# Reading mutations in a minibinder for a FAS1-like dehydratase domain

The target, a FAS1-like dehydratase domain-containing protein from Actinomycetes: MAARGAGGGRGVSGADWDQQLADLVGAVGTRLRERTDTVERRHLEDFLAAVDEVDPGSADDEVPPTYVACFLDEPPPLPEAWACGHGWLNGGDRFEHHHPVRVGDTLTSATRLVDVVGKEGRSGRMAILTFETDFVDAEGRTAVRHVGTRIRR

The starting minibinder: GPLIIEFVFFALFDDDGNISLDVNVPGPNGTLEFEAEGVTDIQYLAPLYIMQNLVMAEEETDPEEKERLKQKALRAAKKNFDEDVVEALKKFI

The two are predicted to dock like this:
Amino acid sequence: MAARGAGGGRGVSGADWDQQLADLVGAVGTRLRERTDTVERRHLEDFLAAVDEVDPGSADDEVPPTYVACFLDEPPPLPEAWACGHGWLNGGDRFEHHHPVRVGDTLTSATRLVDVVGKEGRSGRMAILTFETDFVDAEGRTAVRHVGTRIRR
Amino acid sequence: GPLIIEFVFFALFDDDGNISLDVNVPGPNGTLEFEAEGVTDIQYLAPLYIMQNLVMAEEETDPEEKERLKQKALRAAKKNFDEDVVEALKKFI
Repeated sequence: MAARGAGGGRGVSGADWDQQLADLVGAVGTRLRERTDTVERRHLEDFLAAVDEVDPGSADDEVPPTYVACFLDEPPPLPEAWACGHGWLNGGDRFEHHHPVRVGDTLTSATRLVDVVGKEGRSGRMAILTFETDFVDAEGRTAVRHVGTRIRR
Repeated sequence: GPLIIEFVFFALFDDDGNISLDVNVPGPNGTLEFEAEGVTDIQYLAPLYIMQNLVMAEEETDPEEKERLKQKALRAAKKNFDEDVVEALKKFI
């Protein structure tokens, strides 16, 4: 796995990078492992303590909007991405909340690679990956949609 | 429509799983800028929670609730980051 891993993108020739990027682009549409996660009271309480939340919580044990991030696989376990460049950057997060999530809810999700764009700038070459994750509740509704921008370089 | 929480910050994950932050978020009162090294998994999640509260505060019309949301962001920052980060956040909000 580590043919040119040391030194990040610095040690990679243009031809190697072009091939790595092409393989990554070919992975667009890949669906990562499916997860089923249950919102557990202790886990929510541990999260709230870690962010110094002093309010007793919302009605009906609703979780904070960004809480579902704890159910994402980070960095994404996509082999083609790990093979392209060296190292991960988190380049942004978007959370869309359509339905409340509460203690006791079960969410099913699978992250998908939906786009890859190669860029070259003054700081070097990078691959910008867009991942989407729908957190689907037991009623079959997408409660939260996450869009993550992740970068390999 | 749905509540949208969206922002950009940079986190680096090295080969050993070490995380560092390089936050640069523009806002009406200036740019929130800070760096943090040796960030734990829970500290990586803290910026998400911080920005959640700031986005909600921006949309909030009740001044008391708006201030309450800003204080949630400050408390999370105090819990997870050094004083310079907290001071930067105070200037930003």

The site centres on the target strand from W88 to H97, which the binder's two strands pair with through backbone hydrogen bonds. The binder's first helix lies near target P64–C70, and its second meets target A50–D55. All structures and binding outcomes here are computed, and none has been measured.

Each design is compared with its parent, the best design so far. Mutations always belong to the binder.

## 1. A11L+L12I+R75G

On the second strand, A11 pairs with target N90 and L12 rests on target L89. R75, in the second helix, lies against target D52 and V54 and hydrogen-bonds to the D52 backbone. Could you say whether these mutations improve predicted affinity?

No, predicted affinity drops, and the parent stays. L11 and I12 keep the old contacts, but G75 only grazes target V51. Losing arginine's reach for a residue that favors helices poorly is a plausible cause, though it is not tested alone.

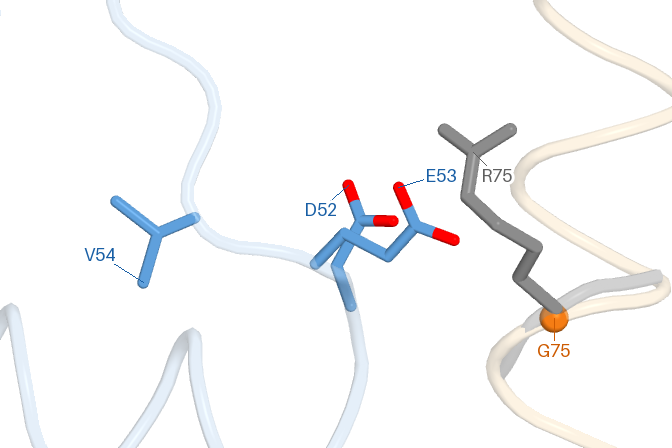
R75G beside target D52, E53 and V54, with the old side chain gray, the new one orange and target residues blue. Dashes in these pictures mark polar contacts in a single prediction; only those that persist from model to model count as bonds in the text.

## 2. L3K

L3, on the first strand, touches target P65 and pairs with target H97. True or false: L3K strengthens predicted binding.

False; predicted binding is essentially unchanged, so the parent stays. K3 leaves P65 but keeps the backbone pairing, while binder I5 picks up P65. The backbone seems to matter more here than the side chain.

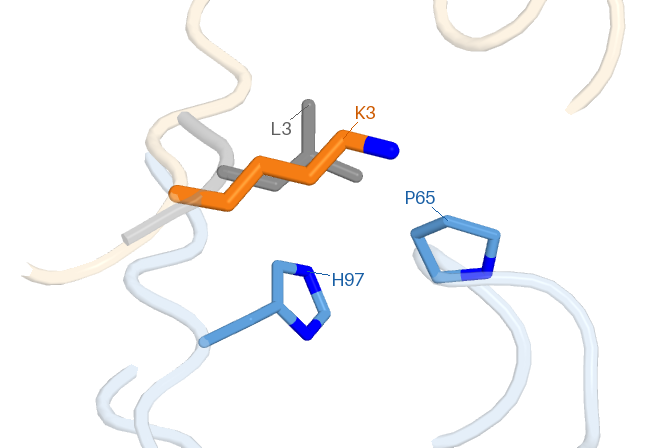
L3K near target P65 and H97.

## 3. F10L+N80M

F10, on the second strand, covers target G91. N80, in the second helix, hydrogen-bonds to the backbone of target A50. After F10L+N80M, how well is the binder expected to bind?

Probably less well than the parent, which stays. L10 merely brushes target N90, and M80 touches A50 without the hydrogen bond. Losing either the broad ring or the polar amide could be responsible.

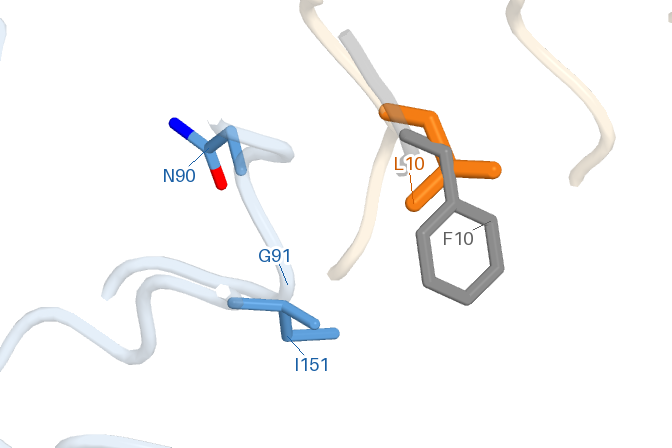
F10L near target N90, G91 and I151.

## 4. D41Y

D41, in the first helix, has no lasting contact with the target. Is the D41Y design predicted to bind worse?

No, better, and it becomes the parent. Y41 lies against target E74. The likely benefit is that tyrosine adds contact surface while removing a negative charge near an acidic residue.

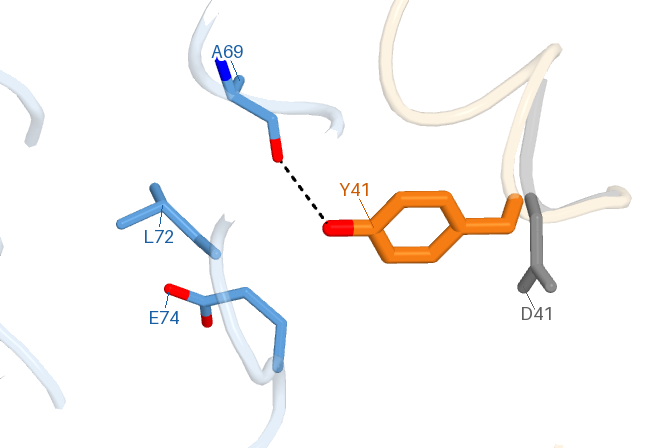
D41Y near target A69, L72 and E74.

## 5. F7M+F13Y+L48I

The strand residues F7 and F13 pair with target D93 and W88, their rings touching target D93 and F95, and P75, respectively. L48, in the first helix, meets target T66. Do these mutations improve predicted affinity?

No, predicted affinity falls sharply, and the parent stays. M7 keeps only its backbone pairing, Y13 touches P75 and W88, and I48 touches T66 and F95. Binder Y41 loses target E74. The missing ring at position 7 or the branched isoleucine in a helix may disturb the fit, but the mutations cannot be separated.

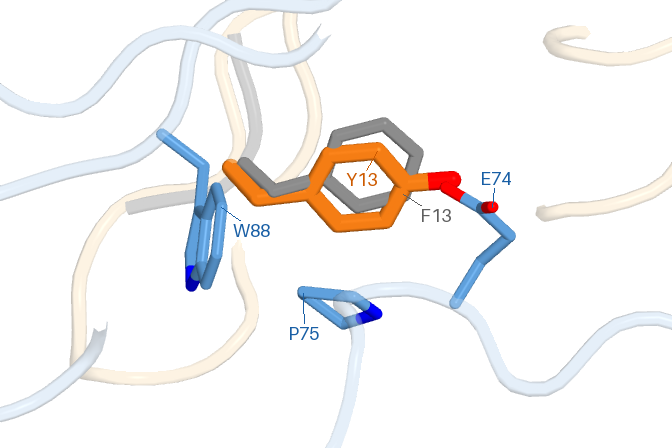
F13Y near target E74, P75 and W88.

## 6. D14Q

D14, on the second strand, only skims target G87. True or false: D14Q strengthens predicted binding.

False; predicted binding weakens, and the parent stays. Q14 makes no lasting contact, and neighboring binder D15 loses its hydrogen bond to target G87 and its salt bridge to target R152. The aspartate may help shape the adjoining loop.

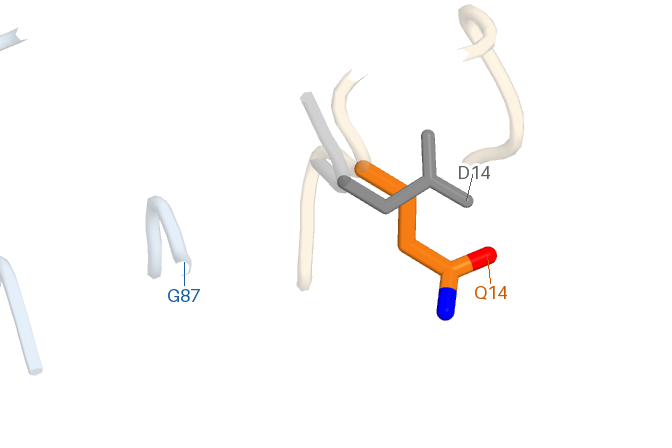
D14Q beside target G87.

## 7. P2R+Y44W

P2, just before the first strand, rests against target H98. Y44, in the first helix, hydrogen-bonds to target N90. After P2R+Y44W, what binding is expected?

Probably far weaker than before, so the parent stays. R2 still touches H98. W44 loses the N90 bond and settles against target E74, which binder Y41 no longer touches. The bulkier ring, lacking tyrosine's hydroxyl, may crowd this spot, though P2R could also contribute.

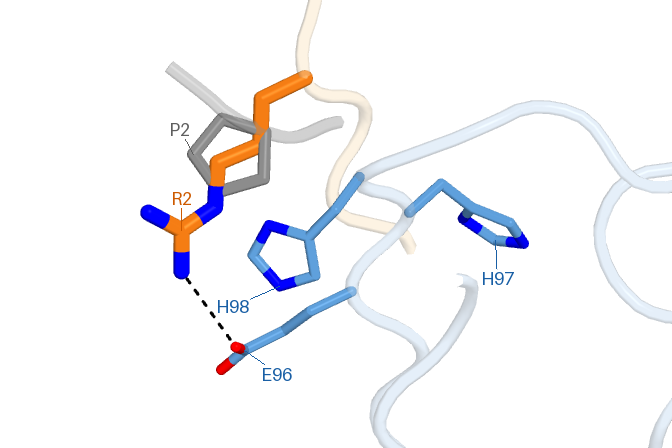
P2R near target E96, H97 and H98.

## 8. L12Y

In this parent, L12 makes only glancing contact with target W88 and L89. Is L12Y going to bind worse in the model?

No, about equally, and the parent stays. Y12 reaches target G87, apparently too small an addition to matter.

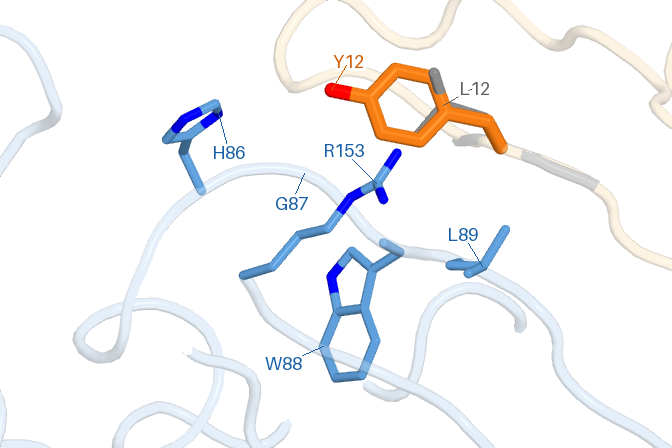
L12Y near target G87, W88 and L89.

## 9. I42E

I42, in the first helix, grazes target A50. Would you expect I42E to improve predicted affinity?

No, predicted affinity is steady, and the parent stays. E42 has no lasting target contact, suggesting a peripheral position that can accept a charge.

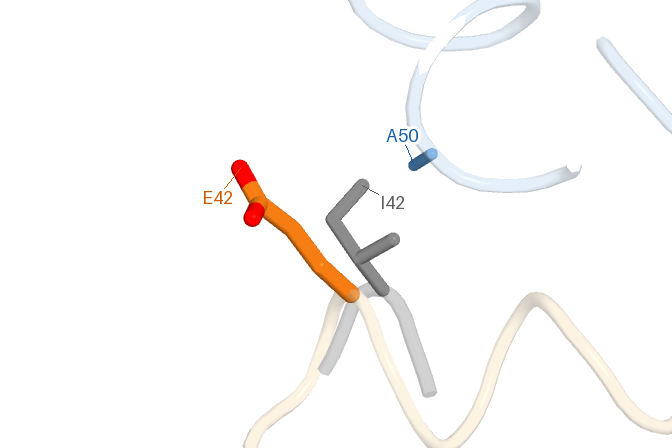
I42E beside target A50.

## 10. L48K+T61D

L48 sits against target T66, while the loop residue T61 has no regular target contact. True or false: L48K+T61D strengthens predicted binding.

True, predicted binding improves, and this design becomes the parent. K48 forms a salt bridge with target D93, despite the like charge of nearby target R150, and binder Y44 gains a hydrogen bond to target E74. D61 stays off the interface. Lysine plausibly suits this acidic patch, but neither mutation is tested alone.

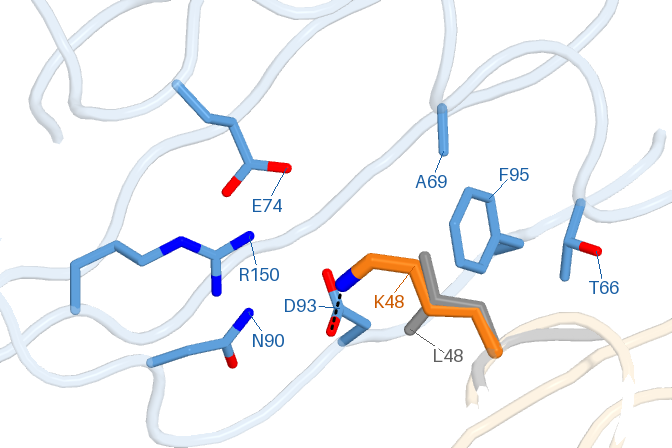
L48K near target T66, E74, D93 and R150.

## 11. L12Y

In the new parent, L12 brushes target W88, L89 and R153. After L12Y, how well does the modelled binder bind?

Probably about as well as before, so the parent stays. Y12 lies against target G87 and W88, but the extra contact brings no evident gain.

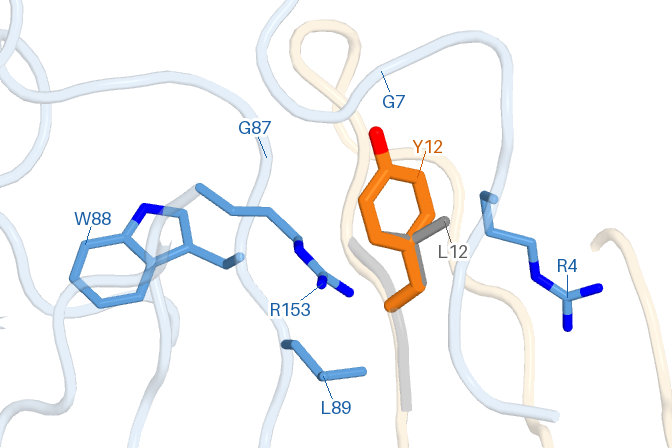
L12Y near target G87, W88, L89 and R153.

## 12. L3K

L3 still touches target P65 and pairs with target H97. Is L3K predicted to bind worse on this background?

No, about equally, and the parent stays. K3 again gives up P65 and keeps the pairing, which supports the idea that this side chain is replaceable.

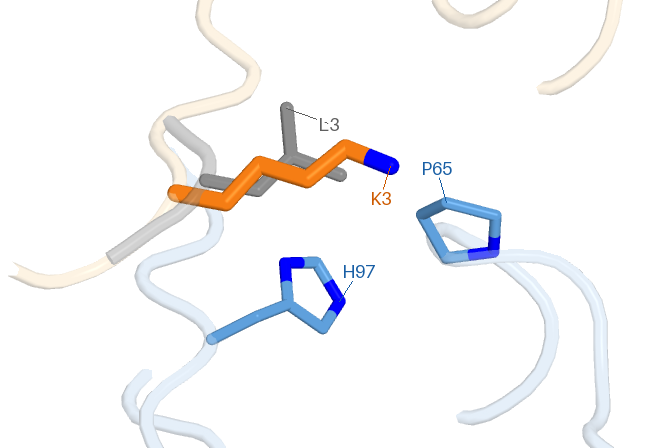
L3K beside target P65 and H97.

## 13. L12F

L12 remains in light contact with target W88, L89 and R153. Can you tell whether L12F improves predicted affinity?

No, predicted affinity holds level, and the parent stays. F12 rests on L89. With or without a hydroxyl, a ring here seems to add little by itself.

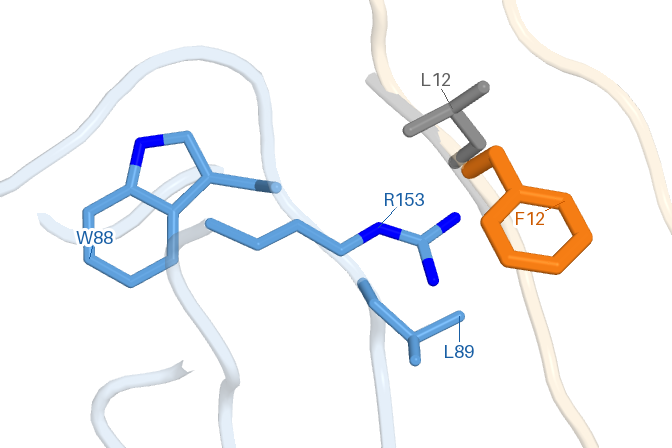
L12F near target W88, L89 and R153.

## 14. Y49K

Y49, in the first helix, nestles among target F47, V51 and P64 and hydrogen-bonds to target E53. True or false: Y49K strengthens predicted binding.

False; predicted binding is far weaker, and the parent stays. The variant cannot be placed reliably on the target, so its contacts are unknown. Lysine presumably cannot replace a ring in this hydrophobic hollow, even with E53 nearby.

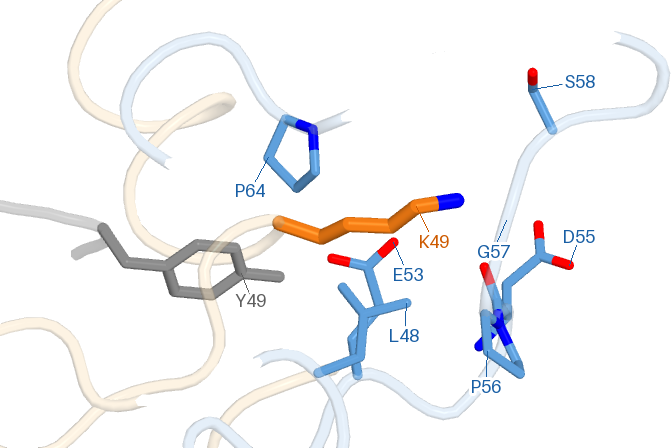
Y49K laid onto the earlier design's pose, near target E53, D55 and P64.

## 15. L12Y+I42E+P47M

L12 skims target W88, L89 and R153. In the first helix, I42 now touches target A50, and P47 has no lasting target contact. After all three mutations, what binding is predicted?

Probably better than before, and this design becomes the parent. Y12 spans target G87, W88 and L89, E42 touches A50, and M47 stays off the interface. Binder K48 gains a salt bridge to target E74. L12Y and I42E each changed little alone, so removing a helix-straining proline is an attractive explanation, but the combination may be what counts.

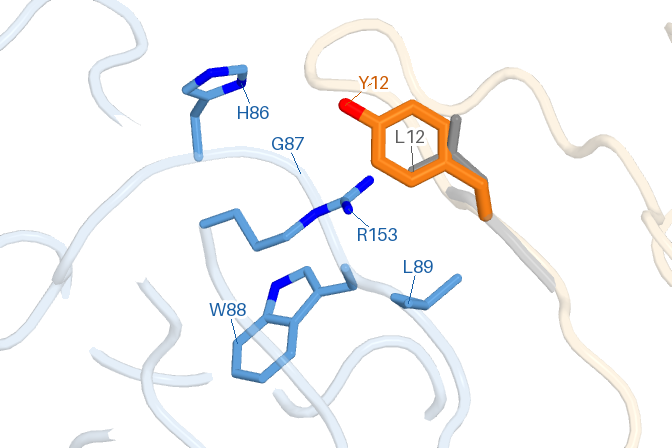
L12Y near target H86, G87, W88 and L89.

## 16. F10Y+K48L

F10 now rests on target L89, and K48 forms salt bridges with target E74 and D93, close to target R150. Is F10Y+K48L predicted to bind worse?

No, about equally, and the parent stays. Y10 covers target L89 and G91. L48 only grazes target T66, A69 and D93, and binder Y44 loses E74. Added contact at position 10 or relief from R150 may offset the lost salt bridges; either way, lysine does not look indispensable.

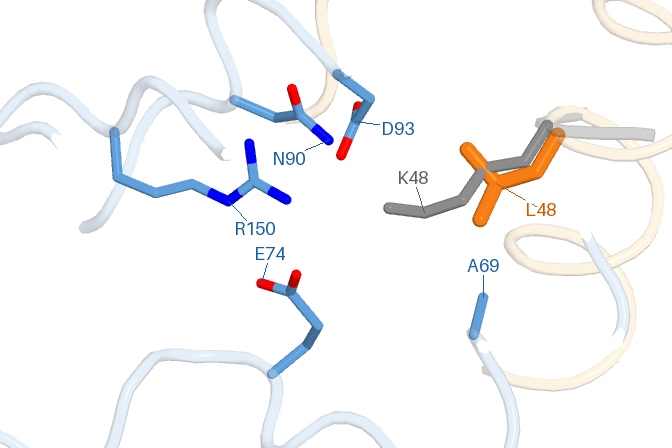
K48L near target A69, E74, D93 and R150.

## 17. F13N+Y49H+A76H

F13 touches target P75 and pairs with target W88. Y49 sits among target F47, V51, P64 and E53, and A76, in the second helix, meets V51. Do these mutations improve predicted affinity?

No, predicted affinity drops, and the parent stays. N13 keeps only the pairing. H49 retains F47 and hydrogen-bonds to target T66, but loses V51, P64 and E53. H76 touches target F47, L48 and A49, bonding to the L48 backbone. These new contacts probably fail to repay the lost hydrophobic ones, though no mutation can be singled out.

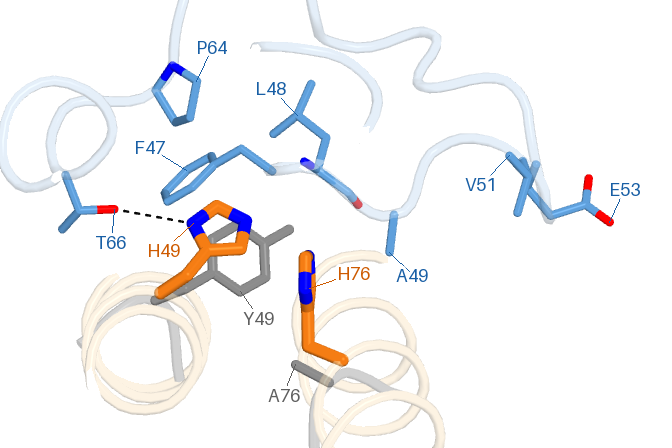
Y49H+A76H near target F47, V51, E53, P64 and T66.

## What this target wants from a binder

The best design is number 15, which carries L12Y+D41Y+I42E+P47M+L48K+T61D. It is predicted to bind far better than the start, with a confidently modelled interface.

Its sequence: GPLIIEFVFFAYFDDDGNISLDVNVPGPNGTLEFEAEGVTYEQYLAMKYIMQNLVMAEEEDDPEEKERLKQKALRAAKKNFDEDVVEALKKFI

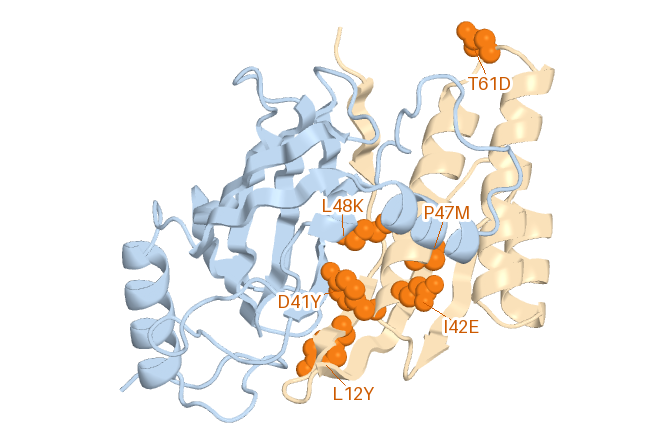
The whole final complex, with the target pale blue, the binder pale orange and side chains that differ from the start as orange spheres.

The predictions favor backbone pairing along target W88–H97 through binder positions 3, 5, 7, 11 and 13. In the first helix, they favor tyrosine at 49 for the hollow formed by target F47, V51 and P64, and tyrosine over aspartate at 41, beside target E74. Single mutations support both preferences, as well as keeping binder D14. Binder L45 against target A69 and C70, and Q52 bonding to target T66, also line the interface but are untested.

Evidence from combined mutations more tentatively favors rings at binder positions 7, 10 and 13, Y44 bonding to target N90, and a small A76 flanked by R75 and N80 facing target A50–V54. Lysine at 48 and methionine at 47 each arrive in a design with better predicted binding, without individual credit. Positions 3, 12 and 42 appear tolerant.

The changes to avoid, by these predictions, are lysine at 49, glutamine at 14, and combinations that strip away interface rings or the hydrogen bonds of binder Y44, R75 and N80.